# Fitting a nanobody to a Virgibacillus ester cyclase

This site on an ester cyclase from Virgibacillus mixes aromatic and other oily side chains with acidic ones. A nanobody has to cover the oily surface without stranding charged groups away from water or a partner. All structures and effects on binding here come from computer prediction, not experiment.

Target sequence: MIQKHEKLYDNWMAIWNGDFRKIPDMIHKDFVGHWPDHDVEGIFGLEEAVKMGRAYFYDIRFEPVIPPICDGNRLSGYWKMTAHYLGNMEDAKADKGTPVIFKGMDILVFEDGKCMEYYVISDTMSLMKQLQIG

Starting nanobody: QVQLQESGGGLVQAGGSLRLSCAASGSPFSRPMYGWYRQAPGKQRELVAVINGGDTTYADSVKGRFTISRDNAKNTVYLQMDSLRPEDTAVYYCNAFTISDFFALYWGQGTQVTVSS

Predicted structure:
Amino acid sequence: MIQKHEKLYDNWMAIWNGDFRKIPDMIHKDFVGHWPDHDVEGIFGLEEAVKMGRAYFYDIRFEPVIPPICDGNRLSGYWKMTAHYLGNMEDAKADKGTPVIFKGMDILVFEDGKCMEYYVISDTMSLMKQLQIG
Amino acid sequence: QVQLQESGGGLVQAGGSLRLSCAASGSPFSRPMYGWYRQAPGKQRELVAVINGGDTTYADSVKGRFTISRDNAKNTVYLQMDSLRPEDTAVYYCNAFTISDFFALYWGQGTQVTVSS
């Protein structure tokens, strides 16, 4: 149902917003996440990737930009993160407190009611520019 | 893309010391945050230490015994393990996280540390 897949995507956003209690109910133990040039494996790998990504920012808010779409066992969204920079990247020249907007699109593939496989592309170049990296 | 290779594991007596190395290769656009993790048989992988710039963080079970450090010129991260105990027996993994590689989290292959009584 349309409302069911929107709730699932909100739960996915909740994980990225730091509510790791959603992981056991939503994420398959054999999860594989496909970032553009590397994979994130398992529930532990996913939780660590989220924690490390969050470690550079405060006031982090992930949310869908528009309602996600669903086709069969695939759920896809256009998300954004708004946050403020903590000032803790060695190569970044942006000041602590700099507001940032980070956007991407993803596909979650479900098996037996849990996300088994994940694909993401995001606008990392824009984020690096906002942080004045390079 | 970043490739990580751990080394320095082995068999050591309780109370002894061991230094693990994690050599990073590749050309990330920004300097990563590095971590050491370990996985004992039948247990979940757990955080041991993280280094980000000059800041270090340790798991409670290793504070005062383990020291994470890095040599930026060699692209190498170290874990100095002192006062080793049998419960430190595990496969030790390094990882690297970088925002410049699309929020990339890279893992090494692991190195076995065995601490005998």

Numbering runs sequentially along each chain, not by an antibody scheme. All mutations are in the binder, whose recognition loops are CDR1, CDR2 and CDR3.

## Trial 1

Do F to L at position 29, D to T at 101 and A to V at 104 leave the target more firmly bound? No, far less firmly, the prediction says.

In the starting design, F29 in CDR1 rests against target M128, I133 and G134. In CDR3, D101 grazes target D37 and H38, and A104 lies against that histidine. The variant has no reliable placement, so the cause is unclear.

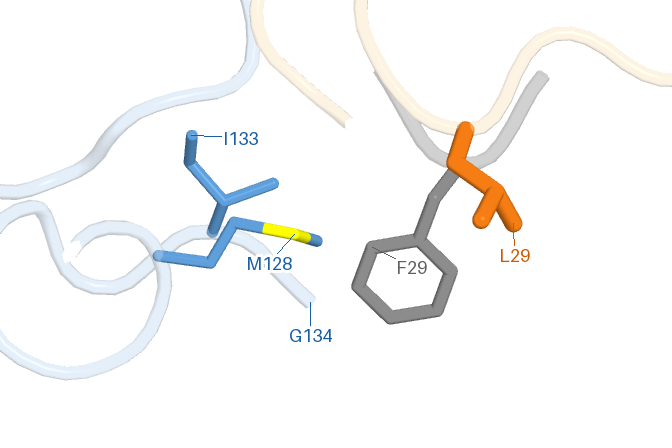
F to L at position 29 near target M128, I133 and G134, with the old side chain gray, the new orange and the target's residues blue. Throughout, dashed lines are the polar contacts of just the one model drawn; the description keeps to bonds found in a majority of the models.

## Trial 2

Do S to D at position 30, S to G at 100 and F to Y at 103 weaken or strengthen binding? They greatly weaken predicted binding.

No convincing complex forms. Binder S30 touches target D91, so an aspartate there may be repelled. Binder F103 meets target F102 and L127, oily company for a new hydroxyl, while glycine may loosen CDR3.

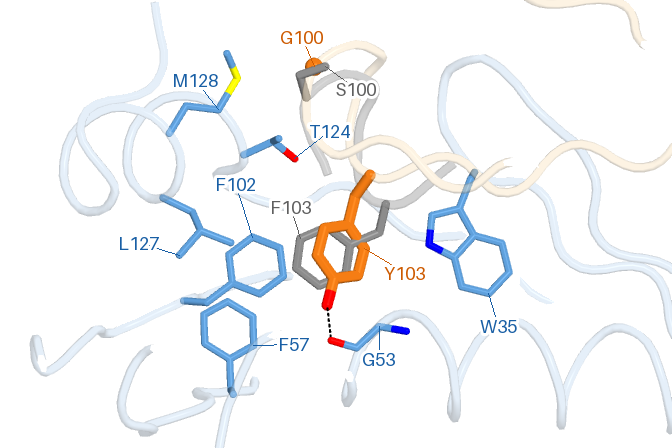
F to Y at position 103 and S to G at 100, near target F102, T124, L127 and M128.

## Trial 3

Does binding survive S to R at position 30, F to D at 102 and L to E at 105 intact? No, it is predicted to weaken sharply.

Binder F102 lies against target P36 and T124, and binder L105 against target E48 and A49. The variant's placement is uncertain, but turning these oily residues into acids near target D37 and E48 plausibly trades packing for repulsion.

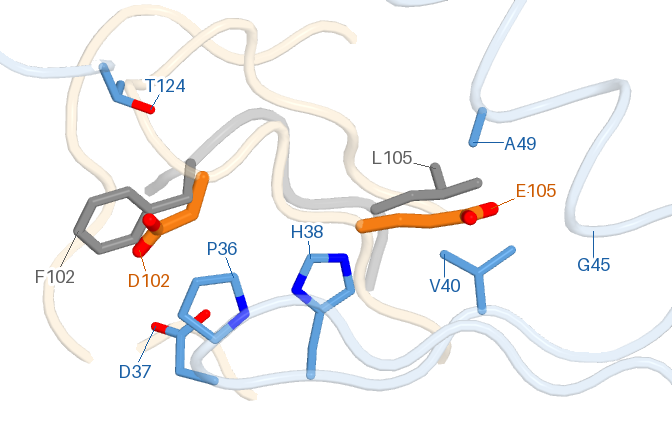
F to D at position 102 and L to E at 105, overlaid on the earlier pose near target P36, D37 and A49.

## Trial 4

Plainly, do F to Y at position 29, G to Y at 53 and I to L at 99 help or harm? They badly harm modelled binding.

Binder Y29 keeps target M128 but loses I133 and G134. Y53 in CDR2 presses on target E90, while binder L99 retains target F57, M89 and L127 and adds Y56. These mixed changes do not readily explain so large a drop.

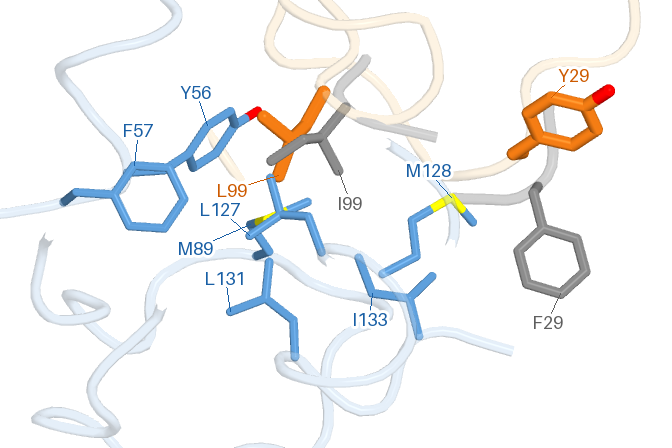
I to L at position 99 and F to Y at 29, near target Y56, F57 and M128.

## Trial 5

Is the target held more firmly with F to V at position 97, D to P at 101 and F to L at 103? No, the computed hold is far weaker.

Binder F97 covers target M52, G53 and Y56, and binder F103 meets target F102 and L127. Smaller side chains may leave gaps, and proline may distort CDR3, though there is no dependable pose to confirm either.

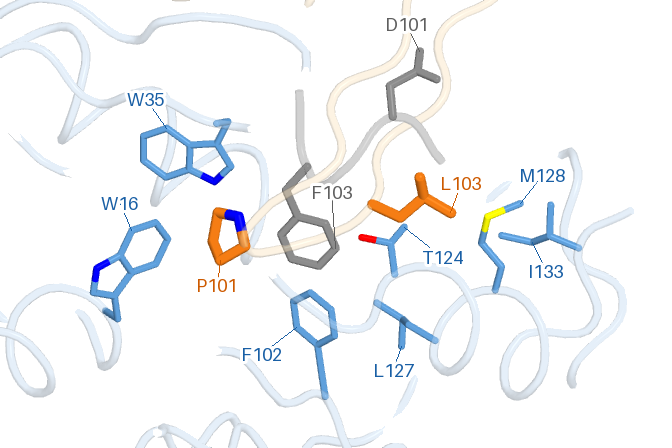
F to L at position 103 and D to P at 101, near target W35, F102 and L127.

## Trial 6

Do N to E at position 52, L to Y at 105 and Y to L at 106 weaken or strengthen binding? They weaken it severely in the prediction.

N52 in CDR2 hydrogen-bonds to the backbone of target N88, and binder L105 and Y106 both engage target H38. The variant cannot be placed reliably. Glutamate lacks asparagine's hydrogen-bond donor, and tyrosine may be too bulky beside target E48 and A49.

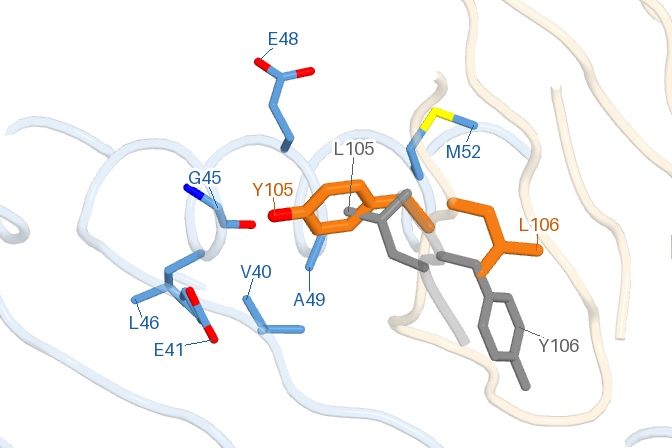
L to Y at position 105 and Y to L at 106, near target E48, A49 and M52.

## Trial 7

Does binding survive M to R at position 33, S to A at 100 and A to G at 104 intact? Yes, and it is predicted to improve.

R33 in CDR1 keeps methionine's packing against target M52 and Y56 and adds a hydrogen bond to the M52 backbone, suggesting that a long stem with a polar tip suits this helix. Binder A100 settles against target M128, and its backbone bonds to target T124. Binder G104 only brushes target H38, which now bonds to binder D101. All three mutations carry forward.

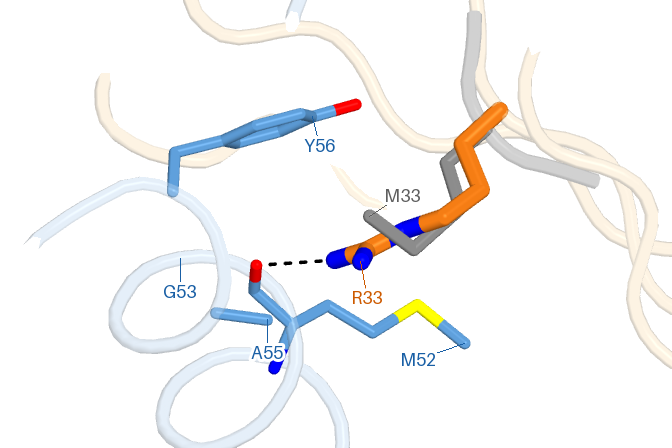
M to R at position 33, near target M52, G53 and Y56.

## Trial 8

Simply put, do F to L at position 29, D to S at 101 and F to I at 103 help or harm? They harm predicted binding relative to the best design so far.

Binder S101 removes a like charge beside target D37 but gives up the hydrogen bond to target H38. Binder I103 trades target G53 and F57 for W35, A49 and a backbone bond to H38. Binder L29 still reaches target M128, but binder R33 loses target M52. The losses apparently outweigh the gains.

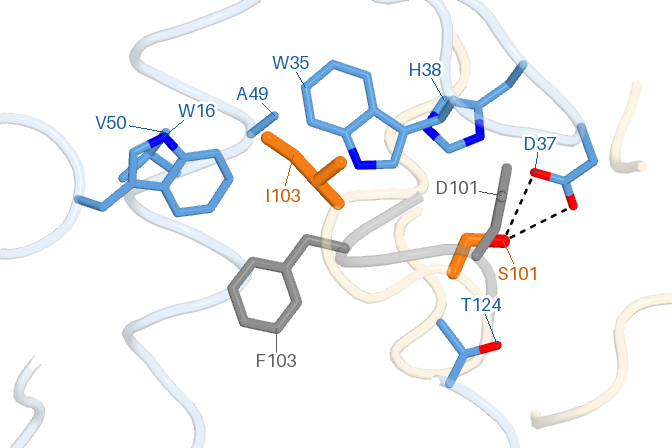
F to I at position 103 and D to S at 101, near target W35, D37 and H38.

## Trial 9

Might F to Y at position 97, A to V at 100 and F to A at 102 leave the target more firmly bound? No, less firmly, as modelled.

In the best design so far, binder F102 nestles among target W16, W35, W79, F102, V120 and S122. Alanine keeps only the backbone bond to W35. Binder V100 loses its bond to target T124, while binder Y97 keeps the same partners, making positions 100 and 102 the likelier causes.

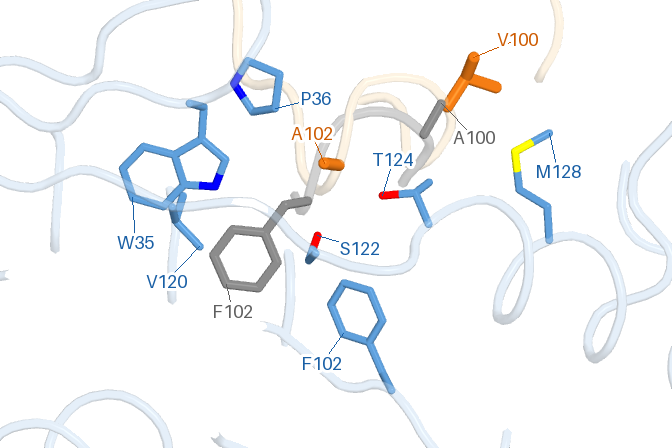
F to A at position 102 and A to V at 100, near target W35, F102 and T124.

## Trial 10

Do S to R at position 30, A to S at 100 and F to N at 102 weaken or strengthen binding? They strengthen predicted binding.

Binder N102 forgoes the aromatic cluster, touching target P36 and hydrogen-bonding to D37 and T124. Binder F103 gains target F102 and a backbone bond to target H38. These gains may offset bonds lost by binder R31, R33 and position 100. Binder R30 merely skims target D91. All three mutations are kept.

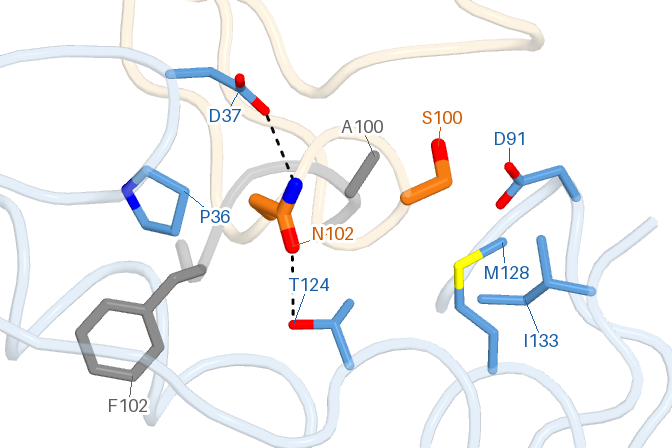
F to N at position 102 and A to S at 100 near target P36, D37 and T124, with the old binder overlaid on the new pose.

## Trial 11

Does binding come through N to Q at position 95, F to M at 97 and F to P at 103 intact? No, it is expected to fall steeply.

Binder N95 hardly reaches target M52, but binder F97 covers target M52, G53 and Y56, and binder F103 meets target F102 and L127. Losing these flat rings may be why no credible complex emerges.

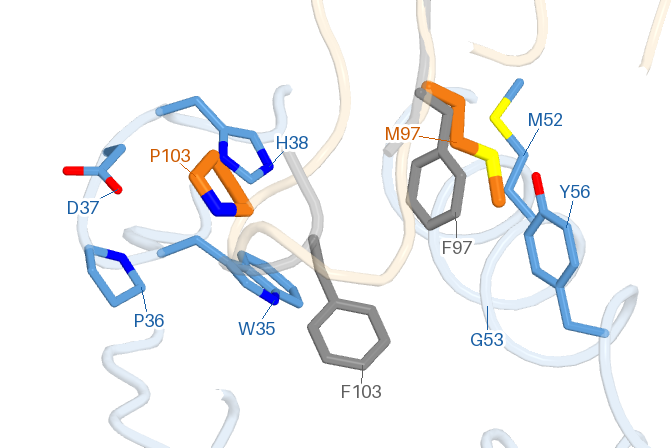
F to P at position 103 and F to M at 97, overlaid on the earlier pose near target H38, M52 and Y56.

## Trial 12

In plain terms, do R to K at position 31, T to S at 57 and F to P at 103 help or harm? They do great harm to computed binding.

Binder K31 touches target E90 and D91 but lacks arginine's salt bridge to E90. Binder P103 keeps the backbone bond to target H38 yet exchanges target F102 and L127 for T124. Either loss could matter, whereas binder position 57 has no lasting contact before or after.

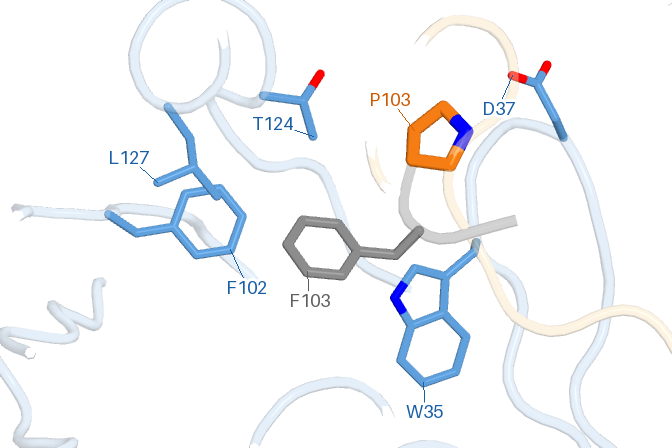
F to P at position 103, near target F102, T124 and L127.

## Trial 13

Is the target bound more firmly after T to S at position 98, L to I at 105 and Y to W at 106? Yes, more firmly, by prediction.

Binder I105 keeps target A49 and M52 and adds H38, so its branching may fit better. Binder S98 and W106 make no consistent contact here but may reshape CDR3, where S100 leaves target M128 for I133 and a hydrogen bond to D91. All three mutations carry forward.

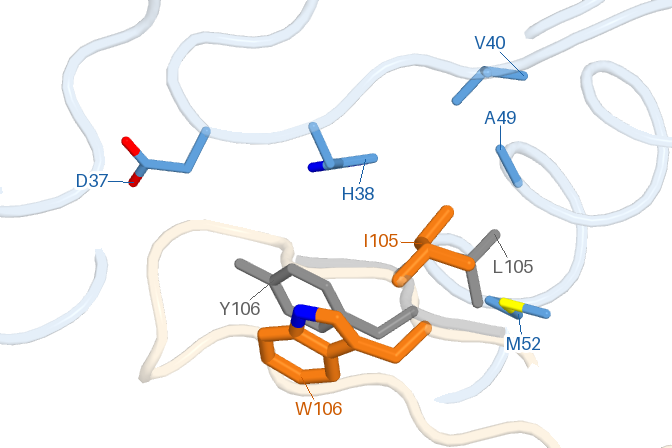
L to I at position 105 and Y to W at 106, near target H38, A49 and M52.

## Trial 14

Does P to Y at position 32 weaken or strengthen binding? It strengthens modelled binding.

Binder Y32 only grazes target E90, so the benefit is probably indirect, perhaps from freeing CDR1 of proline's constraint. Binder R30 gains packing against E90 as binder R31 loses its salt bridge there, and binder Q44 and S100 pick up target F44 and M128, respectively. The mutation is kept.

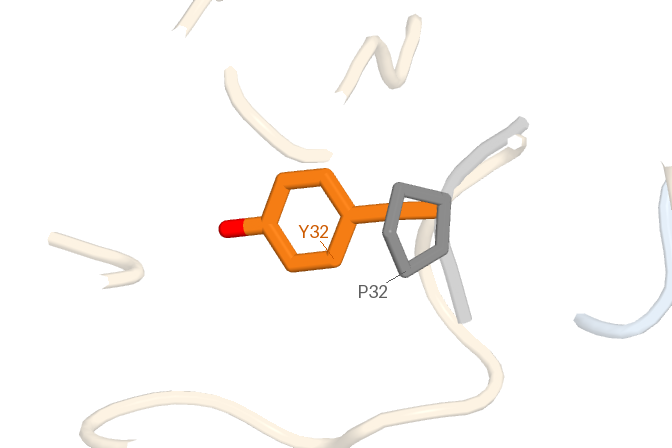
P to Y at position 32, with no target residue close enough to draw.

## Trial 15

Does binding survive R to K at position 31, F to L at 97 and N to L at 102 intact? No, the prediction is far weaker.

The variant finds no trustworthy pose. Leucine may cover target M52, G53 and Y56 less well than binder F97 does, and its side chain cannot replace the hydrogen bond from binder N102 to target T124. Binder R31 has little contact to lose.

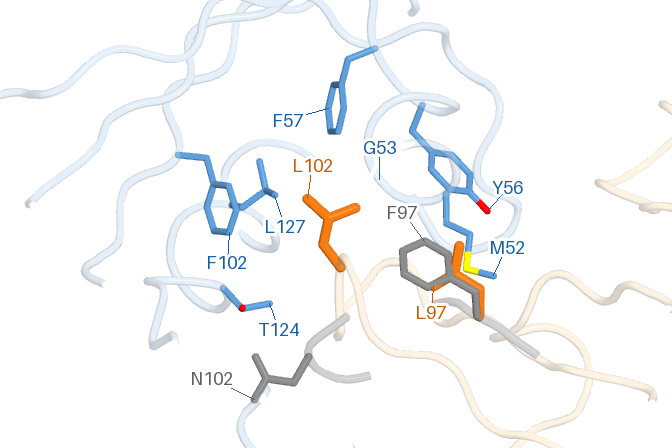
N to L at position 102 and F to L at 97, overlaid on the earlier pose near target M52, Y56 and T124.

## Trial 16

Plainly, do R to H at position 31, Y to L at 32 and G to Y at 53 help or harm? They greatly harm predicted binding.

Binder Y53 lies against target M89 and E90 and hydrogen-bonds to D91. However, E90 loses its salt bridge with binder R70 and its packing with binder R30, while binder H31 and L32 make no stable contact. The new ring may displace more useful interactions.

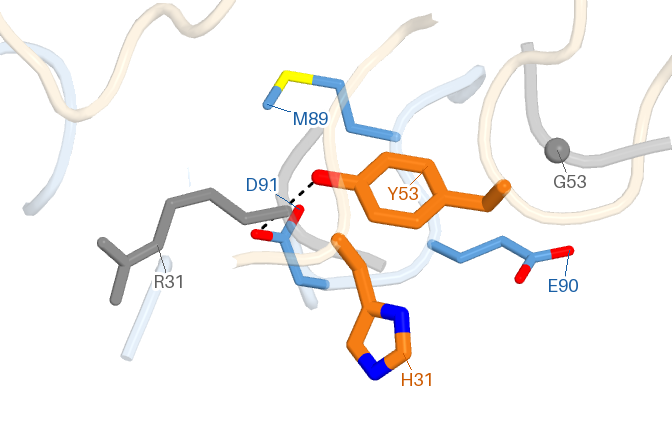
G to Y at position 53 and R to H at 31, near target M89, E90 and D91.

## What this target wants

The best design comes from trial 14 and is predicted to bind far better than the start.

Final sequence: QVQLQESGGGLVQAGGSLRLSCAASGSPFRRYRYGWYRQAPGKQRELVAVINGGDTTYADSVKGRFTISRDNAKNTVYLQMDSLRPEDTAVYYCNAFSISDNFGIWWGQGTQVTVSS

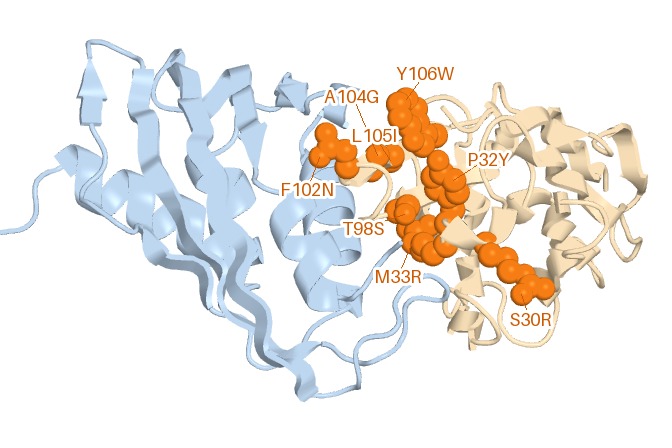
The final complex, with the target pale blue, the binder pale orange and side chains that differ from the start as orange spheres.

The predictions favor a hydrophobic core in CDR3: a ring at 97 over target M52, G53 and Y56, isoleucine at 99 against target F57 and M89, phenylalanine at 103 against target F102 and L127, and a branched aliphatic residue at 105 beside target A49. Around it, they favor small polar side chains, with binder S100 bonding to target D91 and binder N102 to target T124.

In CDR1 they favor arginines at 30 and 33, against target E90 and M52, and tyrosine at 32, the only mutation tested alone. Binder N52 bonds to the target backbone at N88, framework Y37, Q44 and R45 gather around target F44, and framework R70 pairs with target E90.

Although grouped mutations leave individual blame uncertain, the predictions argue against replacing binder F29, F97 or F103, putting a bulky ring at 53, or introducing acids at 30, 52, 102 or 105.